# Building a nanobody interface on a bacterial carrier domain

The target is a carrier domain-containing protein from an Anaerolineae bacterium, possibly one domain of a longer chain. Carrier domains are small helical proteins that ferry chemical intermediates between enzymes on a flexible arm attached to a serine. The binder is a nanobody, a single antibody domain that makes most of its contacts through three loops, CDR1 to CDR3.

Target sequence: MPASPLLSLDDFCRLIANELQLDLGAVRPEARFVEDLLVDSIRMVDLLLRLEEMQITFPIEAMWDVKTVEDAYRAYMQGASAGGQAPAEARAG

Starting nanobody: QVQLVESGGGLVQPGGSLRLSCVASGFTLSNYIVNWFRQAPGKEREFVAGVIVFVGRTYYADSVKGRFTVSRDDAKNTVYLQMNSLKPEDTGVYYCKRILLGSDDSLWGQGTQVTVSS

Computed backbone of the complex, before any changes:
Amino acid sequence: MPASPLLSLDDFCRLIANELQLDLGAVRPEARFVEDLLVDSIRMVDLLLRLEEMQITFPIEAMWDVKTVEDAYRAYMQGASAGGQAPAEARAG
Amino acid sequence: QVQLVESGGGLVQPGGSLRLSCVASGFTLSNYIVNWFRQAPGKEREFVAGVIVFVGRTYYADSVKGRFTVSRDDAKNTVYLQMNSLKPEDTGVYYCKRILLGSDDSLWGQGTQVTVSS
């Protein structure tokens, strides 16, 4: 099974904006999903499940504590770091 | 007025089974994630299993996969933890916790003791 390249923070924010159908300008790393982006709990779960279908998974311990977009990215990076991948921004090109 | 109440704990021999219940009062579980945690004496609480109630998606710690099952009964506003093939290392106080994904909103139950011993 081919390994996907590690998403950069910018690419991660773009993915989140697309999946939640939100303006990319609003989906900043510091934005809180519930308080700032007004994403309710059903949409948060839907997002989690869609990301899992894309092979983007989170360590169980980190998944429950996500509040902001950067929290989610940090959790993603935590799982990917255990897998040995580098962020997409760190790749040549 | 809002609370979670665990029940069903007890003393059981290794290899035995127990079913724990987590009953919600003052709110409806269907909108939440319900996780089970356990705490052995002198140790930190650890995640055991959970369910995203409205979709029925379940998650399990590696140490309990294949032995424990989470289920729900929406009519009774209850989440269950069926524990089979119990081992002494499963001993501890079991807590349920309600969570909203992406939020600080959470609530713990009071816990129920499970003791697996000869």

Residues are numbered sequentially along each chain shown, so nanobody positions may differ from standard antibody schemes. The structures come from a prediction model, and so do the effects on binding, which are reasonable guesses, not measurements.

The target site is mostly nonpolar. Helix residues M44, V45, L48, L49, I60 and M63 supply much of the surface, with W64 and V66 in a neighboring loop. Charge sits around it: E35 and E52 are acidic, R32 and K67 basic. In the starting design, the nanobody's I33, N35 and I99 pack against target W64, L101 covers M44, V45 and L48, and R57 pairs with E52.

## CDR1 and CDR3 around W64 and V66

The first mutant combined I33M and N35A in CDR1 with G102D in CDR3. In the baseline, I33 and N35 both packed against target W64, while G102 formed a backbone-to-backbone hydrogen bond with V66. The trio is expected to hurt binding badly, and the baseline stayed. The model gave no reliable placement for the mutant, so its new contacts are unknown. One possible factor is that N35A leaves less side chain to cover W64, but the three effects can't be separated.

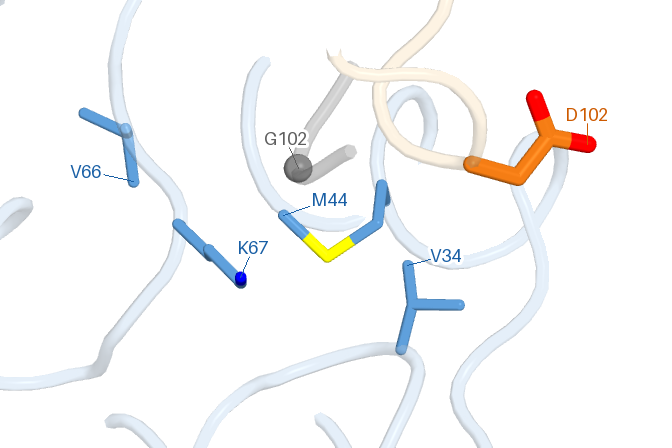
The G102D mutation, laid onto the earlier design's pose, with target residues V34, M44, V66 and K67; the old side chain is gray, the new one orange and the target blue. Throughout, dashed lines are the polar contacts of just the one model drawn; a bond that most other predictions lack is treated as absent in the text.

Next came R57Q in CDR2 with L100P and G102R in CDR3. R57 packed on target L49 and formed a salt bridge with E52, L100 only grazed S41, and G102 held its backbone bond to V66. This mutant, too, is predicted to destabilize the complex strongly, so the baseline was unchanged. Again there was no dependable pose. Glutamine has no charge to pair with E52, which may have contributed, though the other two mutations could matter as much.

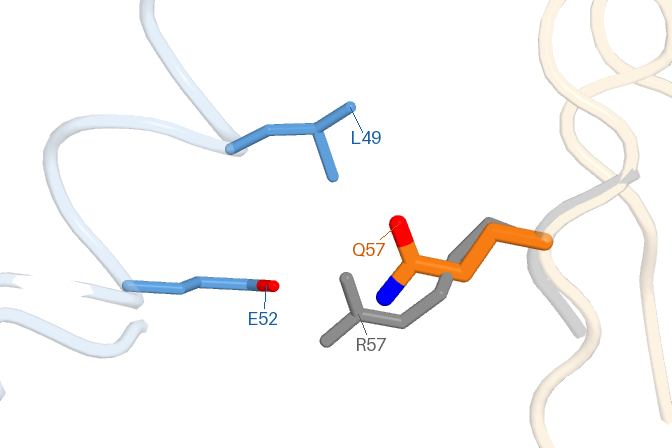
The R57Q mutation, laid onto the earlier design's pose, with target residues L49 and E52.

The third mutant carried I33W + N35M in CDR1 and L101W in CDR3. The old I33 and N35 packed on W64, and L101 on M44, V45 and L48. Together the mutations are expected to help greatly, and this mutant became the new baseline. W33 now reached L48 and M63 as well as W64, and M35 kept its place on W64. W101 packed on M44, L48, F58 and V66, and its side chain hydrogen-bonded to the backbone of M63. Nearby, Y59 gained contact with I60, L100 with V34, and G102 a backbone bond with F33, while D104 lost its packing on K67. Larger nonpolar side chains probably suit this greasy surface, although the gain belongs to the set.

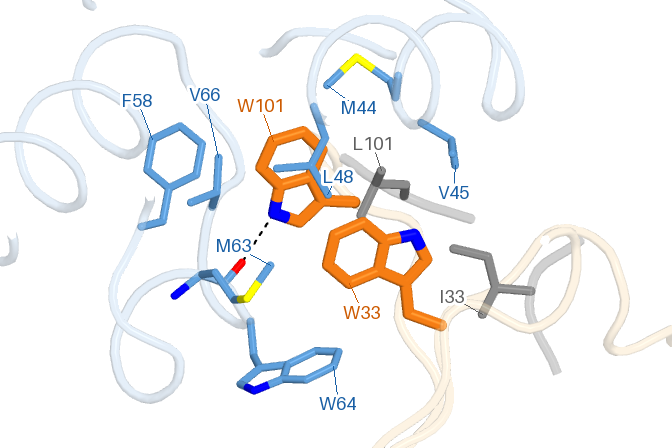
The L101W and I33W mutations with target residues M44, V45, L48, F58, M63, W64 and V66.

## CDR2 and the charged corner at E35

F54M in CDR2 was paired with D104S in CDR3. F54 had no steady contact with the target. D104 had a mixed position: a salt bridge with R32 and a backbone hydrogen bond to E35, but also a negative charge close to E35's own. The pair is predicted to stabilize the complex, and it was carried forward as the baseline. M54 packed on I42 and V45, and S104 kept the backbone bond to E35 while giving up the salt bridge. Relief from like-charge repulsion may have outweighed that loss, but the share owed to each mutation is unknown.

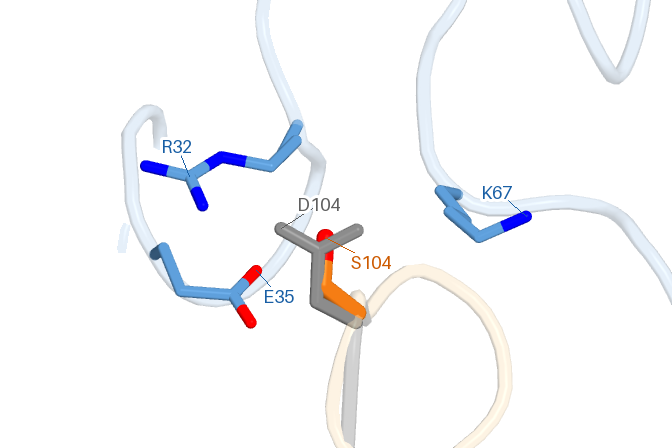
The D104S mutation with target residues R32, E35 and K67.

## Position 99 beside W64

I99M changed a single CDR3 residue whose side chain packed on target W64. It is expected to hurt binding severely, so the baseline stayed. Yet M99 still packed on W64, and S104 even gained contact with K67. The contacts don't explain the drop.

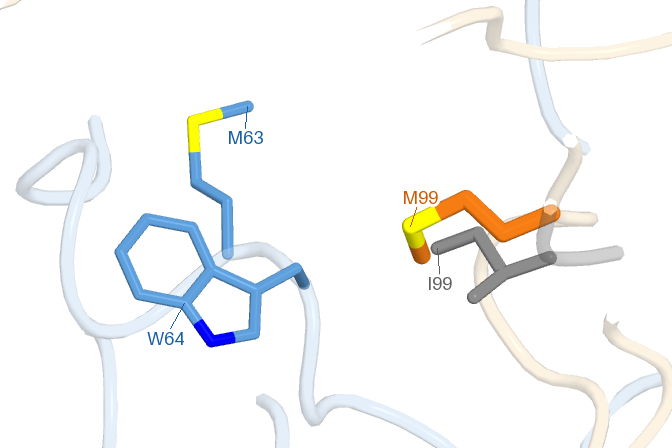
The I99M mutation with target residues M63 and W64.

The next mutant placed leucine at the same position and altered a neighbor: I99L + D105Q. I99 packed on W64, and D105 made only slight contact with E35. The prediction was a strongly destabilized complex, and the baseline held. Both new residues kept essentially the contacts of the old ones, so the listed interactions again give no reason, nor do they show which mutation did the damage.

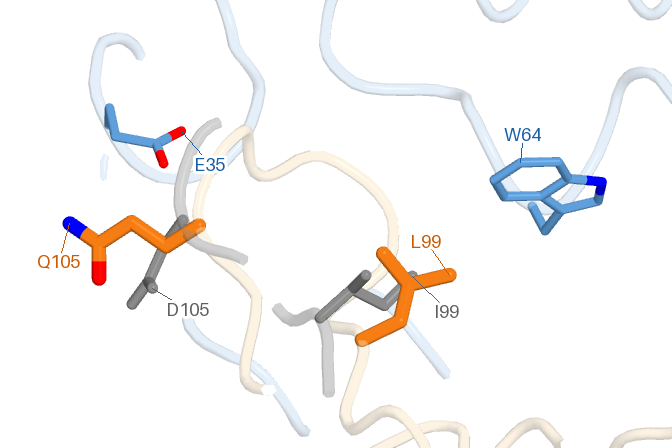
The I99L and D105Q mutations with target residues E35 and W64.

## Position 101 against M44 and L48

W101L returned this CDR3 position to the starting residue, now in the improved background. W101 packed on M44, L48, F58 and V66, and its side chain bonded to the backbone of M63. The reversal is expected to hurt a great deal, and the baseline was kept. L101 touched only M44 among those residues; Y59 lost M63, and S104 picked up K67. Leucine is smaller and its side chain can't hydrogen-bond, which probably accounts for much of the loss.

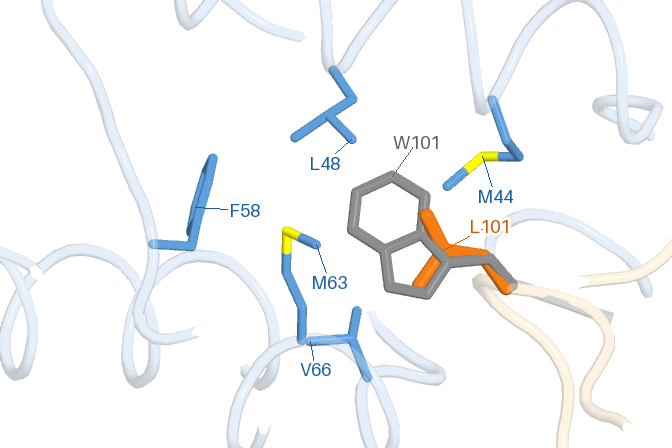
The W101L mutation with target residues M44, L48, F58, M63 and V66.

Tyrosine then went into two places at once, M35Y in CDR1 and W101Y in CDR3. M35 packed on W64, while W101 had the broad contacts just described. The double mutant is predicted to destabilize the complex by a wide margin, leaving the baseline as it was. Y35 still packed on W64. Y101 covered M44, M63 and V66 but lost L48, F58 and the bond to M63's backbone. The smaller ring at 101 may be part of the cause, though M35Y can't be cleared.

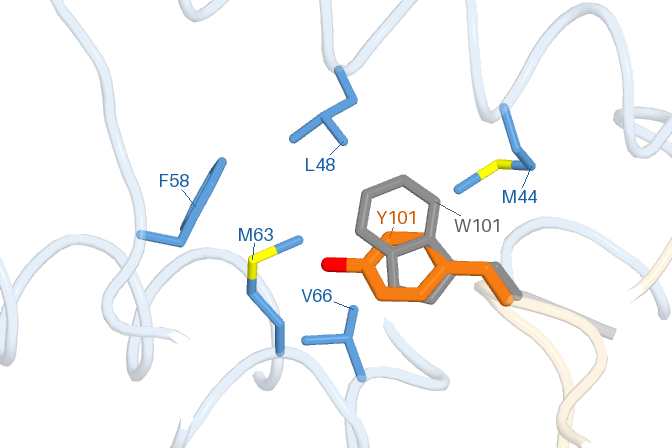
The W101Y mutation with target residues M44, L48, F58, M63 and V66.

## Position 57 opposite E52

R57I tested the CDR2 arginine on its own. In the baseline, R57 formed a salt bridge with target E52. The mutation is expected to hurt, though less drastically than many of the other changes, and the baseline stayed in place. I57 lost the salt bridge and made only faint contact with L49. An uncharged side chain can't replace the attraction to an acidic residue, which is the likely reason.

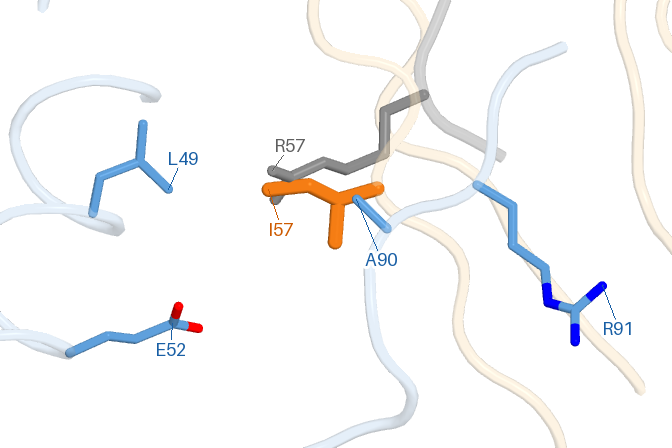
The R57I mutation with target residues L49, E52, A90 and R91.

## The CDR3 loop from 99 to 105

One CDR3 triple mutant combined I99L, G102M and D105N. I99 packed on W64, G102 made backbone hydrogen bonds with F33, V34 and V66, and D105 lightly touched E35. The set is predicted to weaken the complex severely, and it was not carried forward. No trustworthy pose emerged. Methionine's bulk at 102 may interfere with a close backbone contact, but the trial can't single it out.

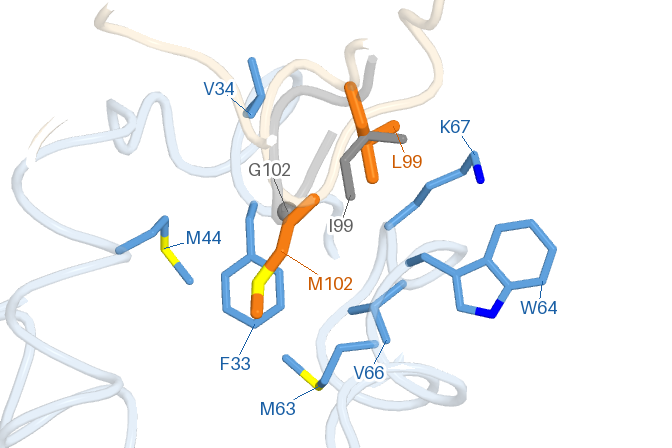
The G102M and I99L mutations with target residues F33, V34, M44, M63, W64, V66 and K67.

I99E + S103G followed. I99 packed on W64, while S103 packed on V34 and hydrogen-bonded to E35. This mutant is expected to bind far less well, so the baseline remained. Its pose was too uncertain to read. A charged glutamate is a poor replacement for a nonpolar side chain against W64, and that may be one cause; the loss of the serine side chain may be another.

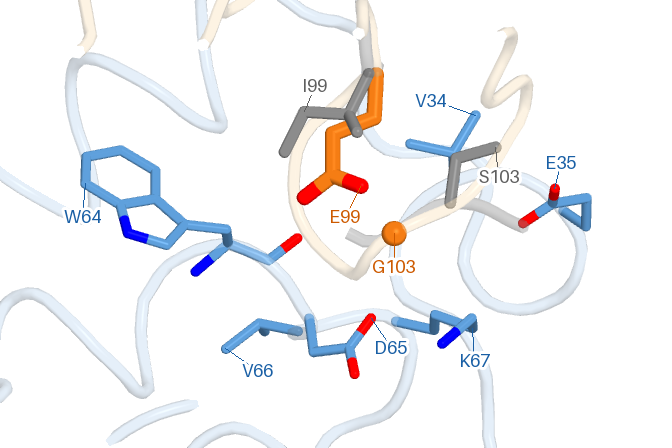
The S103G and I99E mutations, laid onto the earlier design's pose, with target residues V34, E35, W64, D65, V66 and K67.

Another triple mutant joined M35I in CDR1 to I99M and G102M in CDR3. M35 and I99 both packed on W64, and G102 had its three backbone partners. The prediction was heavy destabilization, with the baseline unchanged. The model could not settle on a pose here either. I99M alone had already been predicted to be very harmful, so the contributions of M35I and G102M remain unclear.

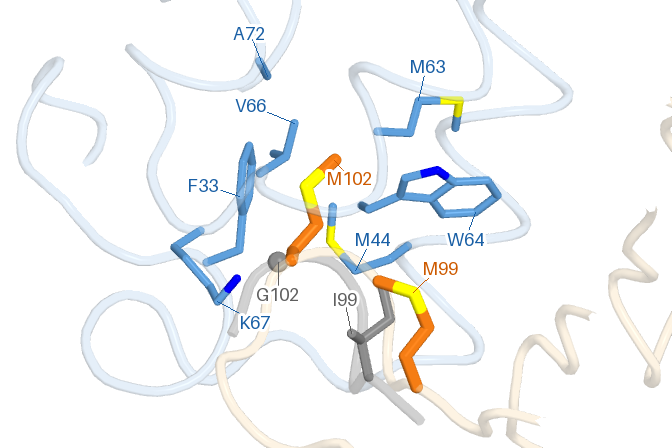
The G102M and I99M mutations with target residues F33, M44, M63, W64, V66, K67 and A72.

I99L + S104G paired the W64 contact with the residue whose backbone bonded to E35. The double mutant is expected to hurt binding greatly, and the baseline stood. L99 still packed on W64, but G104 lost the backbone bond and only skimmed E35 and K67. The whole pose shifted: V55 moved from V45 to L49, W101 gained M63, L100 lost V34, and G102 lost its bond with F33. The damage may come from this wider rearrangement, whose trigger can't be assigned to either mutation.

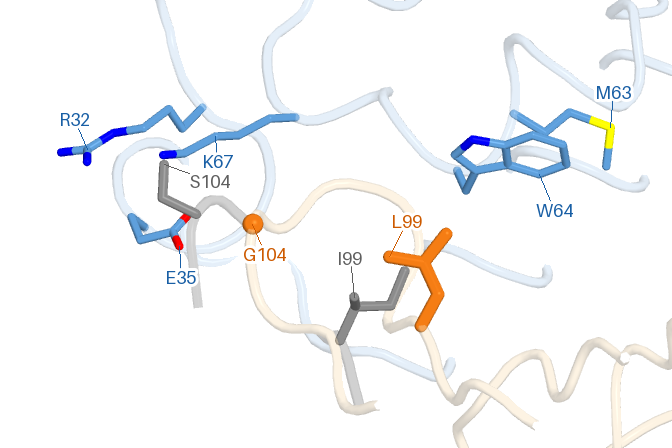
The S104G and I99L mutations with target residues R32, E35, M63, W64 and K67.

G102V tested the glycine alone, with its backbone bonds to F33, V34 and V66. It is predicted to destabilize the complex strongly, so the baseline was retained. V102 packed on F33, M44 and V66, but those backbone bonds were gone. W101 gained V45, M63 and a backbone bond to S41 while losing V66, and both L100 and S103 lost V34. Valine's added size probably displaced the loop, and the new nonpolar contacts did not make up for it.

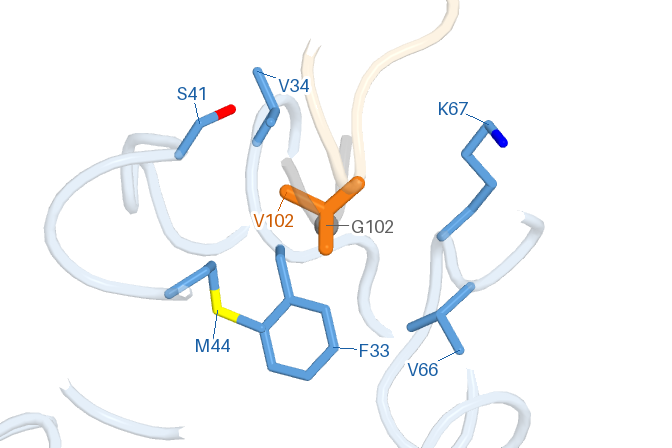
The G102V mutation with target residues F33, V34, S41, M44, V66 and K67.

## Positions 101 and 55 on the nonpolar helices

W101F replaced one aromatic residue with a smaller one. W101 packed on M44, L48, F58 and V66 and bonded to M63's backbone. The mutation is expected to hurt, a clear but not extreme loss, and the baseline stayed. F101 packed on M44, M63 and V66, without L48, F58 or the hydrogen bond. Phenylalanine keeps the aromatic character but lacks tryptophan's size and its polar N–H group, a likely reason for the drop.

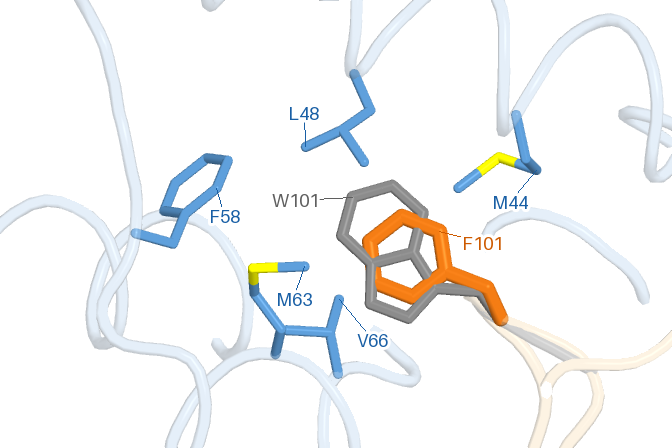
The W101F mutation with target residues M44, L48, F58, M63 and V66.

V55I made a small change in CDR2, where V55 packed on target V45. It is predicted to stabilize the complex, and the mutant became the new baseline. I55 packed on the same residue. Isoleucine's one extra carbon may simply bury a little more nonpolar surface there.

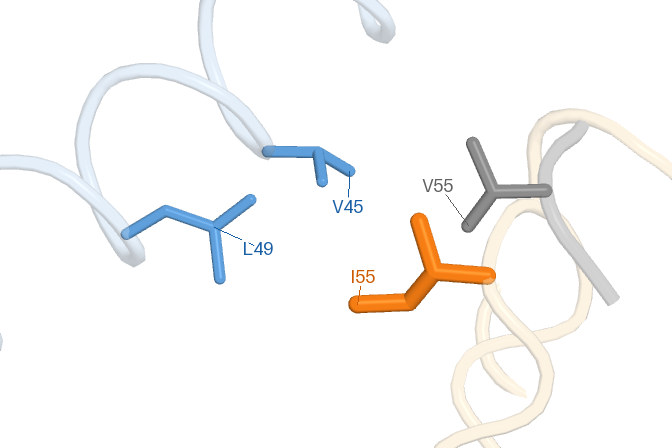
The V55I mutation with target residues V45 and L49.

## The rim: E52, E35 and S41

R57Y in CDR2 was combined with G102E in CDR3. R57 held the salt bridge with E52, and G102 the backbone bonds with F33, V34 and V66. The pair is expected to hurt severely; the baseline did not change. No pose could be relied on. Tyrosine can't supply arginine's positive charge, but G102E may be equally or more to blame.

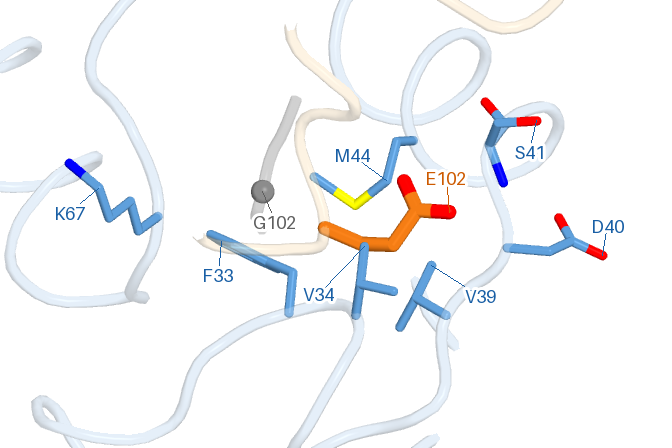
The G102E mutation, laid onto the earlier design's pose, with target residues F33, V34, V39, D40, S41, M44 and K67.

S103D changed the CDR3 serine that packed on V34 and hydrogen-bonded to E35. Strong destabilization is predicted, and the baseline was kept. D103 lost both interactions and put a negative charge near E35. Farther away, N31 lost its hydrogen bond and packing with S41, M54 also let go of S41, and L100 gained it. Repulsion between the two acids is the probable cause.

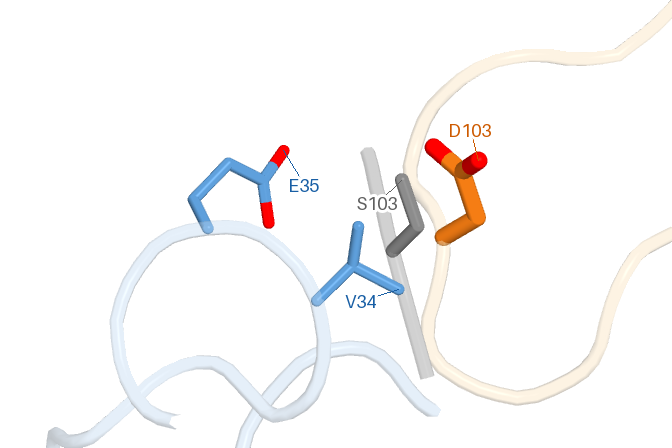
The S103D mutation with target residues V34 and E35.

N31D in CDR1 was joined by Y59I in CDR2. N31 packed on and hydrogen-bonded to S41, and Y59 packed on I60 and M63. Together they are expected to hurt binding greatly, so the baseline remained. D31 barely met S41, and I59 kept I60 but lost M63. I55 gained L49, while W101 exchanged F58 for F33. Isoleucine's smaller side chain may explain the lost M63 contact, but the overall drop can't be divided between the mutations.

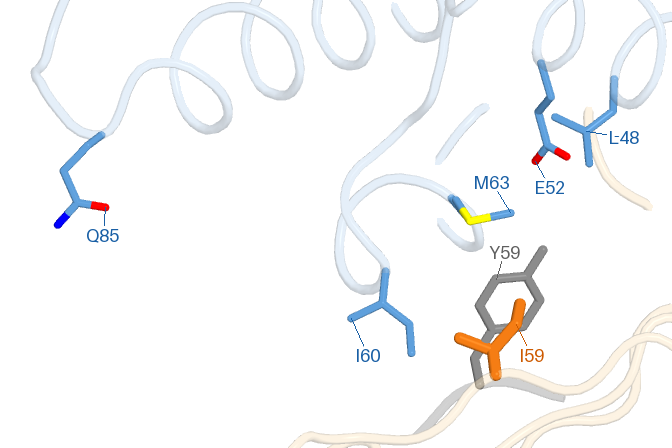
The Y59I mutation with target residues L48, E52, I60, M63 and Q85.

## The best design and what this target wants

The best design overall is the V55I mutant, which carries I33W + N35M + F54M + V55I + L101W + D104S relative to the start. It is predicted to bind far better than the starting nanobody.

Best design: QVQLVESGGGLVQPGGSLRLSCVASGFTLSNYWVMWFRQAPGKEREFVAGVIVMIGRTYYADSVKGRFTVSRDDAKNTVYLQMNSLKPEDTGVYYCKRILWGSSDSLWGQGTQVTVSS

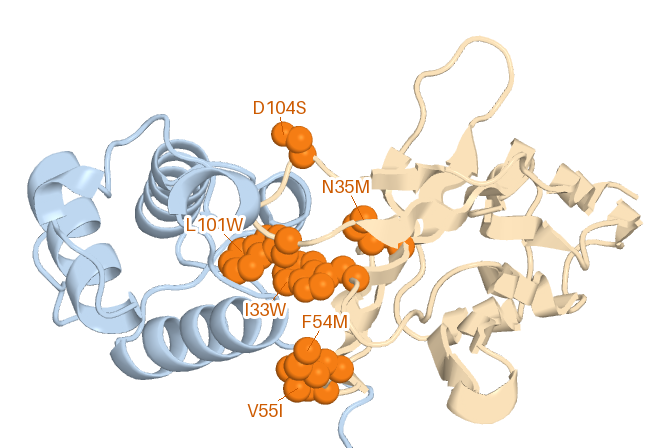
The whole final complex, with the target pale blue, the binder pale orange and the side chains that differ from the start shown as orange spheres.

The predictions favor a broad nonpolar core with a few well-placed polar contacts at its edge. The clearest lesson is at 101, where tryptophan covers M44, L48, F58 and V66 and bonds to the backbone of M63. Leucine and phenylalanine each did worse alone, leucine by more; tyrosine also failed, but alongside M35Y.

Around W64, the best design uses W33, M35 and I99. The first two arrived together with W101, so their separate value is unproven. Isoleucine at 99 looks demanding: methionine alone was predicted to be very harmful, and leucine and glutamate failed in combinations. Since methionine and leucine could still touch W64, contact there is not enough to predict success.

In CDR2, the nonpolar M54 and I55 suit the surface around I42 and V45, with the support for I55 coming from a single change. Position 57 favors a positive charge opposite E52, as the loss with isoleucine suggests.

The 102–104 stretch calls for restraint. Keep glycine at 102, where valine alone was predicted to be very damaging and larger or charged residues appeared only in failed combinations. Keep a small, uncharged, polar serine at 103, and avoid adding acid near E35. Serine at 104 is a reasonable choice, though its benefit was never separated from that of M54. N31 and Y59 are also worth keeping for now, since their replacements were tested only as a pair.